Reworking a nanobody against a bacterial pyridoxamine 5'-phosphate oxidase N-terminal domain-containing protein

A glutamate on a surface strand, with an arginine close by, is the most distinctive feature of this site: a binder residue that suits one may clash with the other. The target is a pyridoxamine 5'-phosphate oxidase N-terminal domain-containing protein from Bacteria, and the binder is a nanobody. All structures here are computed, and every effect is inferred by comparing how a structure prediction model scores the interfaces; nothing is measured.

Target sequence: MFGLARSGVLATHGEHGFPHLVPIVFGVVDDDTIVTAVDHKPKTSSNLVRLKNIARNPLVSVLVNDYHEDWSTLWWARADGIATVTNQIEERLAASLVHRYEDYSNTPPVGPWITIRVERWSGWSADTARLHVREDPA
Starting nanobody sequence: QVQLQESGGGLVQAGGSLRLSCAASGSISFIYLTTWYRQAPGKQREWVATMLNFPLGFYASSVEGRFTLSRDNAKNTVYLQMNSLKPEDTAVYYCNLRRFRTEYWGQGTQVTVSS

Computed backbone of the complex, before any changes:
């Protein structure tokens, strides 16, 4: 379910008590690891804010959903986990992100990399009776 | 197993400087983030600065521009250069290494800034 989404929202702890939310593209590895890249220059963008937030507090969430006008097909999934930031990353982890997106296949990200070890999966779907697998509703 | 030892604390006049060291012993991967925290008497421990495992550091707004992180990989040591010290910087400073949920802490080093 989570891997069906093409984009998500990364939530980090904001400095002044507000949640900080940014859109991300991501890869998933081993059903317990989410990978995303921060590949922007110059370092004057909001991309530094997410890195600072993770440095201060590594607890993060990633939310994905899929909206349709037929509300019987709605769903969302959330990963709650703990993040680290590195300049380099194992090739297998990088591939989980790069292979999902054509733009990255043409111009691979160079980092920094955010790696999230997922500690809890949550989700909901409009037809939860048939889709109840490994997750408890939040 | 990693052991951390802070050093470089002491008594200094306001406007002065100190350099704290956090030396790690044992076999250690350089992928750990190094964080300095401080705790003044009667207050909660507060985040001061984090050094990523590459030359990019982040600082609390109260110390930005005055404190600078650096690293000596050969000595497995991270430094916190503290300039333009103020009495409100008085605290016990703790070094922390973190990767995901794995943490190592030092015992702390006292910094006292007199007016």
């Amino acid at each position: 379910m989570f891997g069906l989404a093409r984009s998500g929202v990364l939530a980090t702890h904001g400095e002044h008590g507000f949640p900080h939310l940014v859109p991300i593209v991501f890869g998933v590895v081993d059903d317990d690891t989410i990978v995303t890249a921060v590949d922007h220059k110059p370092k004057t963008s909001s991309n530094l804010v997410r890195l600072k937030n993770i440095a201060r507090n590594p607890l993060v969430s990633v939310l994905v959903n899929d909206y349709h006008e037929d509300w019987s097909t709605l769903w969302w999934a959330r990963a709650d986990g703990i993040a680290t930031v590195t300049n380099q990353i194992e090739e297998r982890l990088a591939a989980s992100l790069v292979h999902r997106y054509e733009d990255y296949s043409n111009t691979p990200p160079v980092g920094p990399w955010i790696t999230i070890r997922v500690e809890r999966w949550s989700g909901w779907s409009a037809d939860t009776a048939r889709l109840h697998v490994r997750e408890d509703p939040a | 197993q990693v052991q951390l030892q802070e050093s470089g604390g002491g008594l200094v006049q306001a406007g002065g400087s100190l350099r704290l060291s956090c030396a790690a012993s044992g076999s250690i991967s350089f992928i750990y983030l190094t964080t300095w925290y401080r705790q003044a008497p009667g207050k909660q421990r507060e985040w001061v600065a984090t050094m990523l495992n590459f030359p990019l550091g982040f600082y609390a707004s109260s110390v930005e521009g005055r404190f600078t992180l650096s690293r000596d990989n050969a000595k497995n040591t991270v430094y916190l250069q503290m300039n333009s010290l103020k009495p409100e910087d008085t605290a016990v400073y703790y070094c922390n290494l973190r990767r995901f949920r794995t943490e190592y802490w030092g015992q702390g080093t006292q910094v006292t800034v007199s007016s």

Residues are numbered sequentially along each chain, so the nanobody numbers follow no antibody scheme. The glutamate is the target's Glu119 and its neighbour is Arg117. In the starting model, the nanobody's third loop, CDR3, covers these strands: Arg101 forms a salt bridge with Glu119, and Phe100 lies over Ile82, Ala83, Thr84, Thr115 and Arg117. The second loop, CDR2, spans a target helix, where Phe58 and Tyr59 meet Leu51 and Lys52, and a strand and loops, where Leu52, Asn53 and Phe54 reach Val85, Thr86, Asn87 and Pro112. Each variant below is compared with the incumbent, the best design so far.

The first variant carries F54K in CDR2 and R99W in CDR3. In silico, F54K/R99W should lower affinity for the target by a wide margin, so the start remains the incumbent. Phe54 rests against the target's Thr86, Asn87 and Pro112, while Arg99 sits near Arg117, a like charge. The model finds no reliable placement for the variant, so its new contacts can't be read. Lysine probably makes a poor substitute for an aromatic ring beside Pro112, but the two mutations come together and neither can be blamed alone.

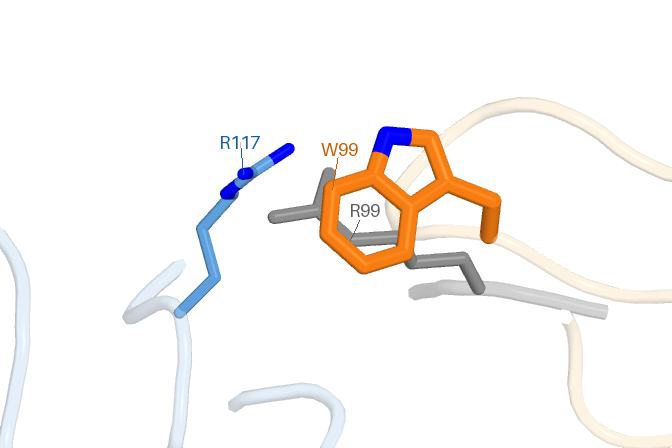
Close-up of R99W laid onto the earlier design's pose, with the old side chain gray, the new one orange and the target's Arg117 blue. Throughout, dashed lines are the polar contacts of just the one model drawn; the text goes by what most predictions agree on, which may be fewer bonds.

The next variant reverses a charge in CDR3, with R98D. Scored against the target, R98D is likely far worse than the incumbent, which stays in place. Arg98 makes only slight contact with the target's Pro58, and the predicted complex with Asp98 does not settle into a trustworthy position. So small a contact does not explain so large a predicted loss, and the cause stays open.

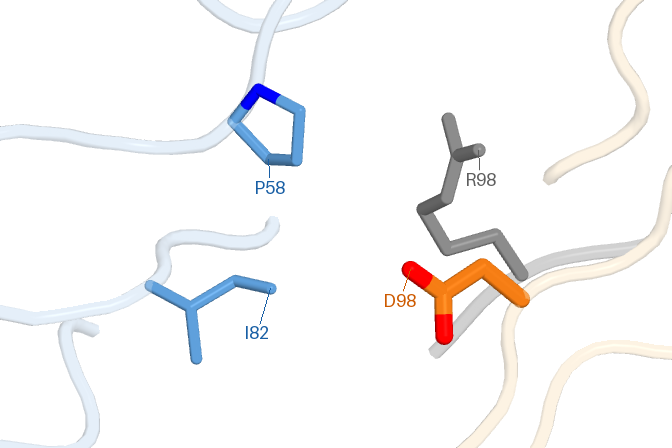
Close-up of R98D laid onto the earlier design's pose, with the target's Pro58 and Ile82.

F58W enlarges an aromatic side chain in CDR2. With F58W, this binder is predicted to grip the target much worse, and the incumbent is unchanged. Phe58 lies against the target's Leu51 and Lys52 on the helix. Tryptophan is also aromatic, but it is bulkier, and the model can't place the variant with confidence. A likely reading is that this spot has limited room.

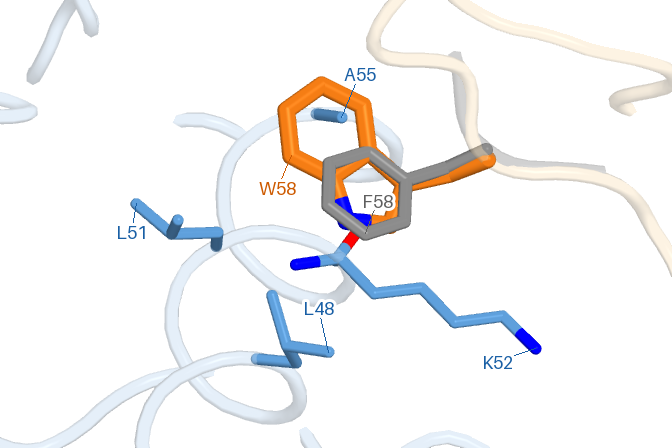
Close-up of F58W laid onto the earlier design's pose, with the target's Leu48, Leu51, Lys52 and Ala55.

R101Y replaces the charged CDR3 residue that faces the distinctive glutamate. The R101Y variant looks, in the model, like a much worse binder than the incumbent, and it is set aside. Arg101 touches the target's Ile82 and Glu119 and pairs its positive charge with the glutamate's negative one. Tyrosine has no such charge to offer, which probably matters here, though the variant's own pose is too uncertain to show what replaces the salt bridge.

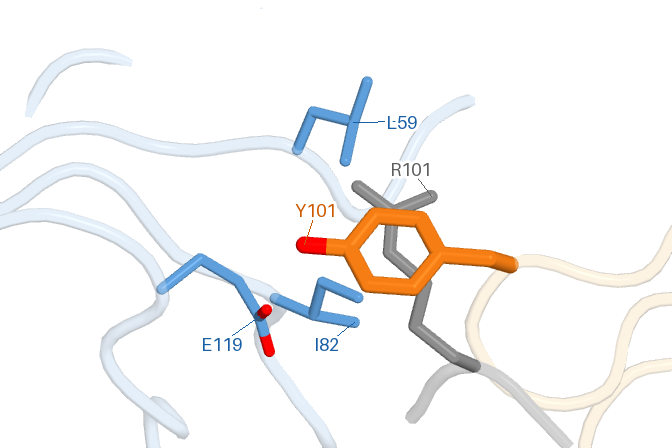
Close-up of R101Y, with the target's Leu59, Ile82 and Glu119.

Two CDR2 aromatics change together in F54H/F58N. Next to the incumbent, the F54H/F58N variant is predicted to bind the target far less well, so it is not carried forward. Phe54 covers the target's Thr86, Asn87 and Pro112, and Phe58 covers Leu51 and Lys52. Both replacements are more polar, and asparagine is also much smaller, so lost greasy contact is a plausible cause. No dependable pose emerges, and the pair does not reveal which mutation costs more.

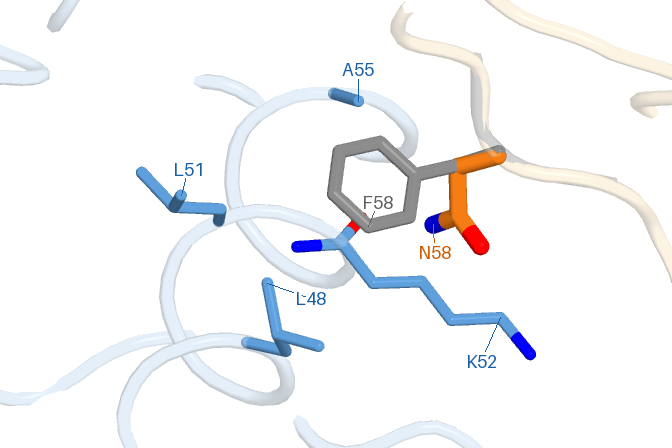
Close-up of F58N laid onto the earlier design's pose, with the target's Leu48, Leu51, Lys52 and Ala55.

F100K puts a positive charge at the centre of CDR3. The F100K variant is predicted to show much weaker binding than the incumbent, which is kept. Phe100 spreads over the target's Ile82, Ala83, Thr84, Thr115 and Arg117. Lysine lacks the ring and brings a charge that Arg117 would be expected to repel. The model gives no firm placement, so this remains an inference from what Phe100 does.

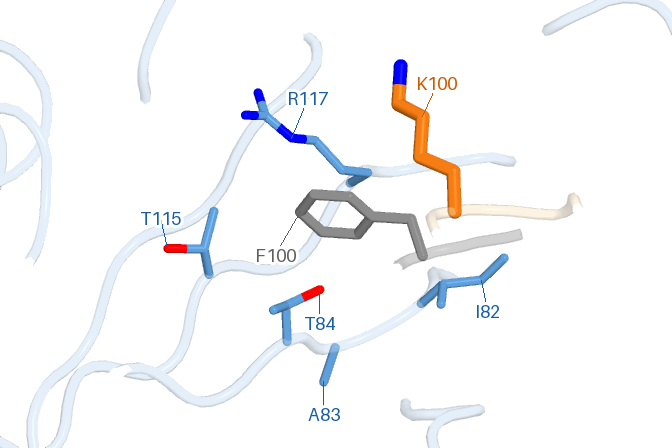
Close-up of F100K, with the target's Ile82, Ala83, Thr84, Thr115 and Arg117.

F30S changes the first loop, CDR1, from a large greasy residue to a small polar one. In silico, F30S should raise affinity for the target, and the variant becomes the new incumbent. Neither Phe30 nor Ser30 keeps a lasting contact with the target. The contacts therefore do not explain the gain.

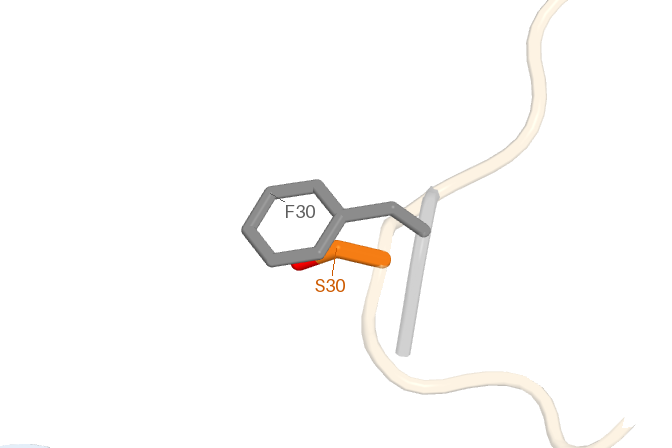
Close-up of F30S, with no target residue close enough to be drawn.

On this new background, F58Q swaps the CDR2 aromatic for a polar chain. Scored against the target, F58Q is likely far worse than the incumbent, and it is dropped. Phe58 now touches the target's Leu48 as well as Leu51 and Lys52. Glutamine is a poor match for the two leucines, being polar and without a ring, which may be why the model can't settle on a pose.

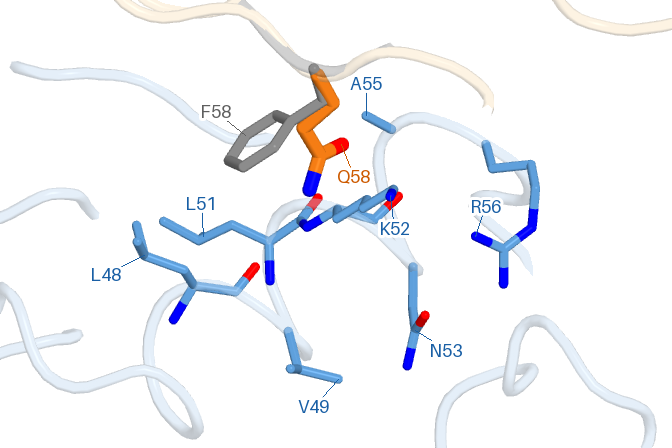
Close-up of F58Q laid onto the earlier design's pose, with the target's Leu48, Val49, Leu51, Lys52, Asn53, Ala55 and Arg56.

The following variant joins two CDR2 mutations, N53V and F58W. With N53V/F58W, this binder is predicted to grip the target much worse, leaving the incumbent as it was. Asn53 rests on the target's Thr86, and Phe58 on Leu48, Leu51 and Lys52; neither replacement can be placed reliably. F58W is also predicted to be far worse when tried alone on the starting design, so the bulky tryptophan may suffice to explain this result. The effect of Val53 remains unknown.

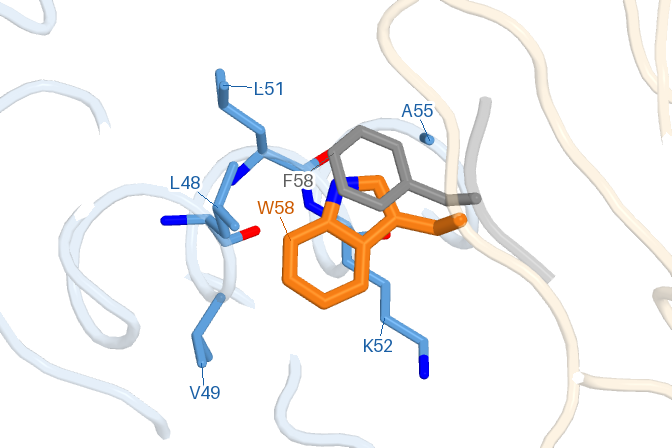
Close-up of F58W laid onto the earlier design's pose, with the target's Leu48, Val49, Leu51, Lys52 and Ala55.

F100K returns, this time in the presence of Ser30. The F100K variant again looks, by prediction, like a much worse binder than the incumbent, which holds. Phe100 still covers the target's Ile82, Ala83, Thr84, Thr115 and Arg117, and the model again has no trustworthy position for Lys100. The repeat suggests that the change at position 30 does nothing to make a lysine welcome beside Arg117.

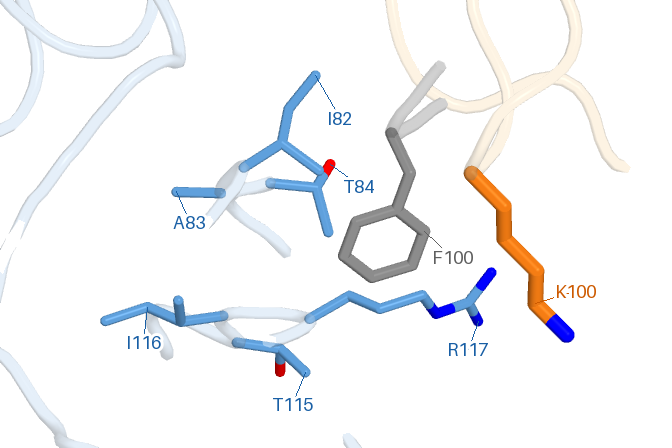
Close-up of F100K laid onto the earlier design's pose, with the target's Ile82, Ala83, Thr84, Thr115, Ile116 and Arg117.

L33A in CDR1 and R101N in CDR3 are tested together. Next to the incumbent, the L33A/R101N variant is predicted to bind the target far less well, and it goes no further. Leu33 only grazes the target's Thr84 and Val85, whereas Arg101 rests on Ile82 and holds the salt bridge with Glu119. Asparagine is neutral, so losing that charge pairing is a reasonable suspect, but the combination doesn't prove it and the new pose is unreliable.

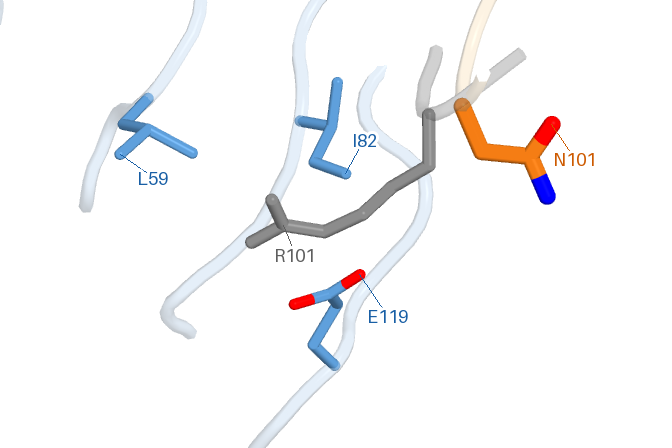
Close-up of R101N, with the target's Leu59, Ile82 and Glu119.

L52F turns a greasy CDR2 side chain into an aromatic one. The L52F variant is predicted to show much stronger binding than the incumbent, and it takes that place. Leu52 touches the target's Val85; Phe52 touches Val85 and Ala55 too, and its larger greasy surface probably helps. The neighbourhood also shifts. Tyr32 gains contact with Thr84 and Thr86, and Leu33 with Pro58, while Asn53 loses Thr86, Phe54 loses Pro112 and Phe100 loses Ile82.

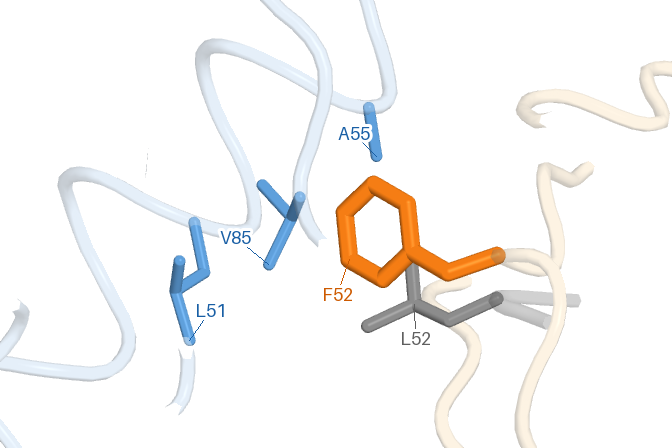
Close-up of L52F, with the target's Leu51, Ala55 and Val85.

N53D gives CDR2 a negative charge. In silico, N53D should lower affinity for the target, so Asn53 stays. Asn53 makes only light contact with the target's Val85 and Thr86. Asp53 rests more firmly on Thr86, and its side chain hydrogen-bonds to the backbone of Asn87, yet the binder's Tyr32 loses its contact with Thr84. The visible gain looks at least as large as the visible loss, so the contacts do not account for the result.

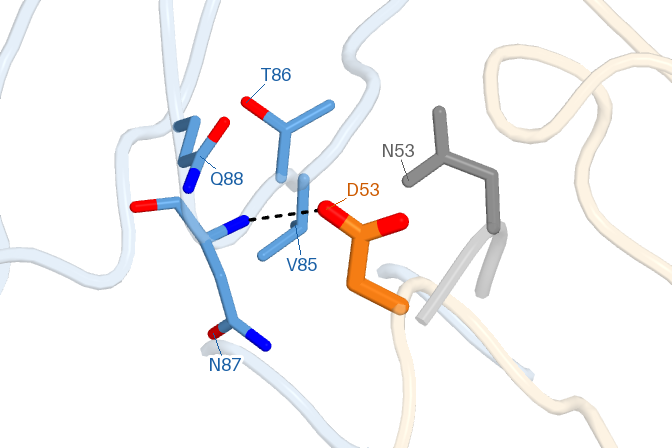
Close-up of N53D, with the target's Val85, Thr86, Asn87 and Gln88.

The same aspartate is now paired with a CDR1 mutation, as L33Q/N53D. Scored against the target, L33Q/N53D is likely better than the incumbent, and it becomes the new one. Leu33 rests on the target's Pro58, while Gln33 has only faint contact with Ala55 and Thr84. Asp53 now touches Thr86 and Asn87, and its side chain hydrogen-bonds to the backbone of both Asn87 and Gln88. Elsewhere, Phe54 regains Pro112, Ser61 hydrogen-bonds to Glu15, and Glu64 forms a salt bridge with Lys52. Against that, Tyr32 loses Thr84 and Thr86, and Phe58 loses Leu48. Because N53D alone is predicted to be worse, the gain depends on L33Q being present; L33Q alone is untested.

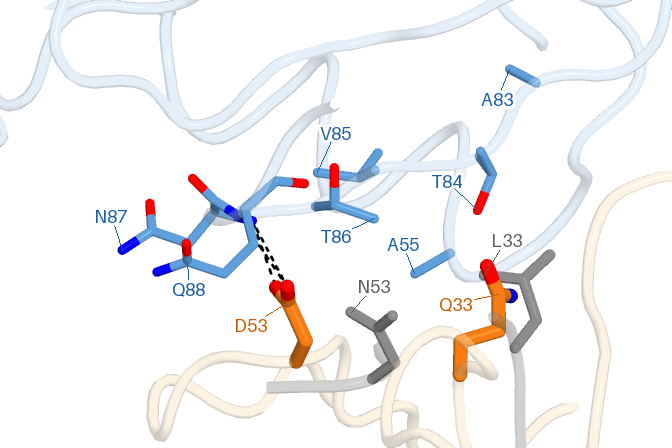
Close-up of N53D and L33Q, with the target's Ala55, Ala83, Thr84, Val85, Thr86, Asn87 and Gln88.

Q33R in CDR1 and R98I in CDR3 come next. With Q33R/R98I, this binder is predicted to grip the target much worse, and the incumbent stands. Arg33 does gain contacts: its side chain hydrogen-bonds to the backbone of the target's Ala55 and rests on Pro58. But Arg98, which had been resting on Pro58, gives way to an isoleucine with no lasting contact. Phe100 also loses Ile82, Thr84 and Thr115, and Arg101 comes near the like charge of Arg117. The weakened CDR3 contact probably outweighs the gains, including a new one between Phe52 and Ile54, but the two mutations can't be separated.

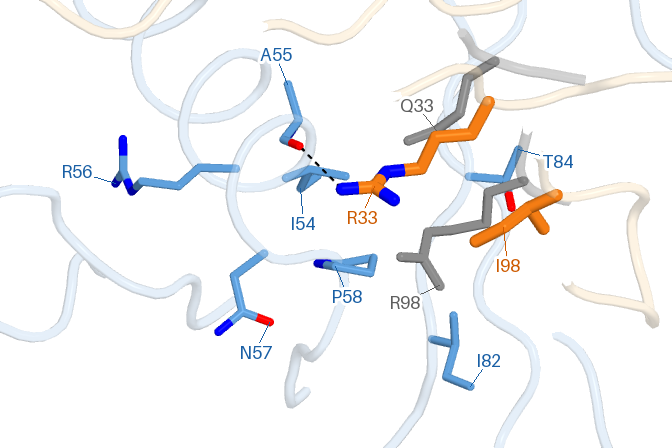
Close-up of Q33R and R98I, with the target's Ile54, Ala55, Arg56, Asn57, Pro58, Ile82 and Thr84.

F54N in CDR2 is combined with R98L in CDR3. The F54N/R98L variant looks, in the model, like a worse binder than the incumbent, and it is not kept. Phe54 covers the target's Val85, Asn87 and Pro112, whereas the smaller, polar Asn54 merely brushes Asn87. Leu98 does better on contacts, touching Pro58, Ile82 and Thr84, and Gln33 gains Thr84 and a side-chain hydrogen bond to the backbone of Val85. Yet Phe100 and Arg101 both lose Ile82, and Arg101 moves against Arg117. Lost aromatic cover at position 54 may contribute, though the pair leaves the shares unresolved.

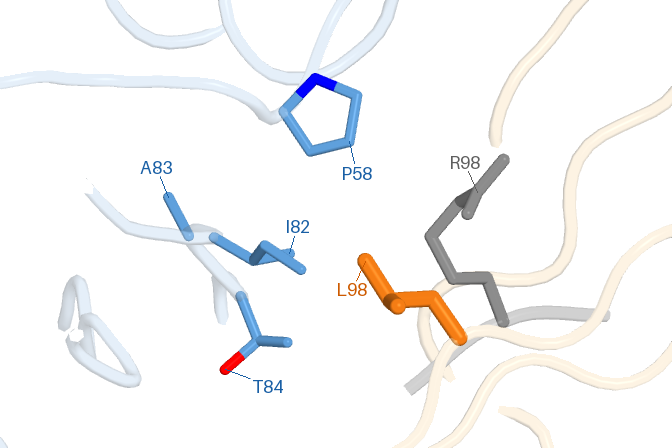
Close-up of R98L, with the target's Pro58, Ile82, Ala83 and Thr84.

Y59E replaces a CDR2 aromatic with an acid. Next to the incumbent, the Y59E variant is predicted to bind the target less well, so Tyr59 remains. The backbone of Tyr59 hydrogen-bonds to the target's Lys52; Glu59 has only marginal contact with that lysine, despite its opposite charge. Asp53 loses Asn87 and its bond to the backbone of Gln88, and Glu64 loses its salt bridge with Lys52. New contacts appear, Phe52 with Leu51, Phe100 with Thr33 and Arg101 with Asp32, but they probably do not make up for those losses.

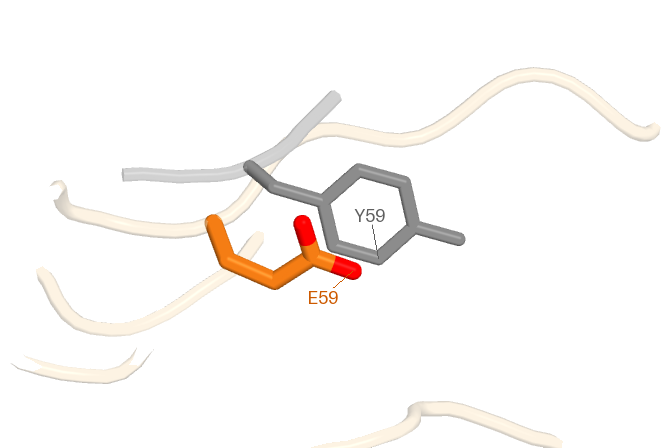
Close-up of Y59E, with no target residue close enough to be drawn.

The overall best is the L33Q/N53D variant, which also carries F30S and L52F. It is predicted to bind far better than the starting design, and the model is confident of its interface.

Final nanobody sequence: QVQLQESGGGLVQAGGSLRLSCAASGSISSIYQTTWYRQAPGKQREWVATMFDFPLGFYASSVEGRFTLSRDNAKNTVYLQMNSLKPEDTAVYYCNLRRFRTEYWGQGTQVTVSS

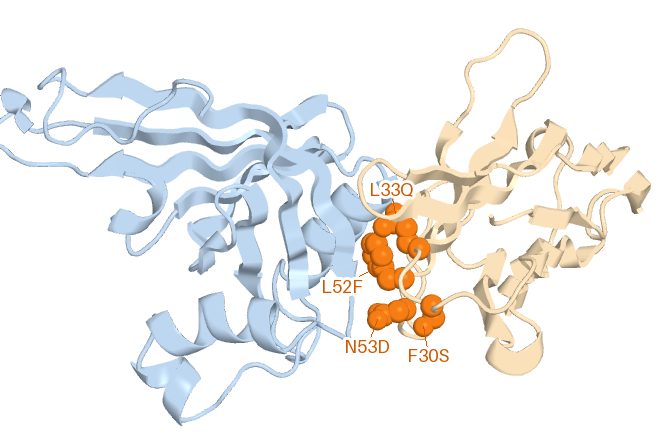
The whole final complex, with the target pale blue, the binder pale orange and the side chains that differ from the start shown as orange spheres.

What does this target want from a binder? Across its helix and the neighbouring strand, the predictions favor well-sized aromatics in CDR2. Phenylalanine is the preferred residue at position 58: tryptophan and glutamine are each predicted to be far worse there alone, and asparagine far worse in a pair. Phenylalanine at 52 is favored over leucine, reaching both Ala55 and Val85. At 54, beside Asn87 and Pro112, phenylalanine also seems best kept, but lysine, histidine and asparagine were tried only alongside other mutations.

Over the strands, the predictions favor a greasy ring at position 100 and a positive charge at 101. Lysine at 100 scores far worse on two backgrounds, and tyrosine at 101 loses the charge that pairs with Glu119; asparagine at 101 also scores far worse, though in a pair. Arginine at 98 appears worth keeping, since aspartate is far worse alone and isoleucine and leucine both sit in losing pairs, but its contacts do not fully say why.

The remaining positions depend more on context. Aspartate at 53 can bond to the backbone of Asn87 and Gln88, yet it is favored only with glutamine at 33. Tyrosine at 59 is preferred over glutamate, and serine at 30 over phenylalanine, without a contact to explain the latter. Above all, the predictions advise against trading the CDR2 aromatics for polar chains, placing lysine beside Arg117, or leaving Glu119 without a positive partner.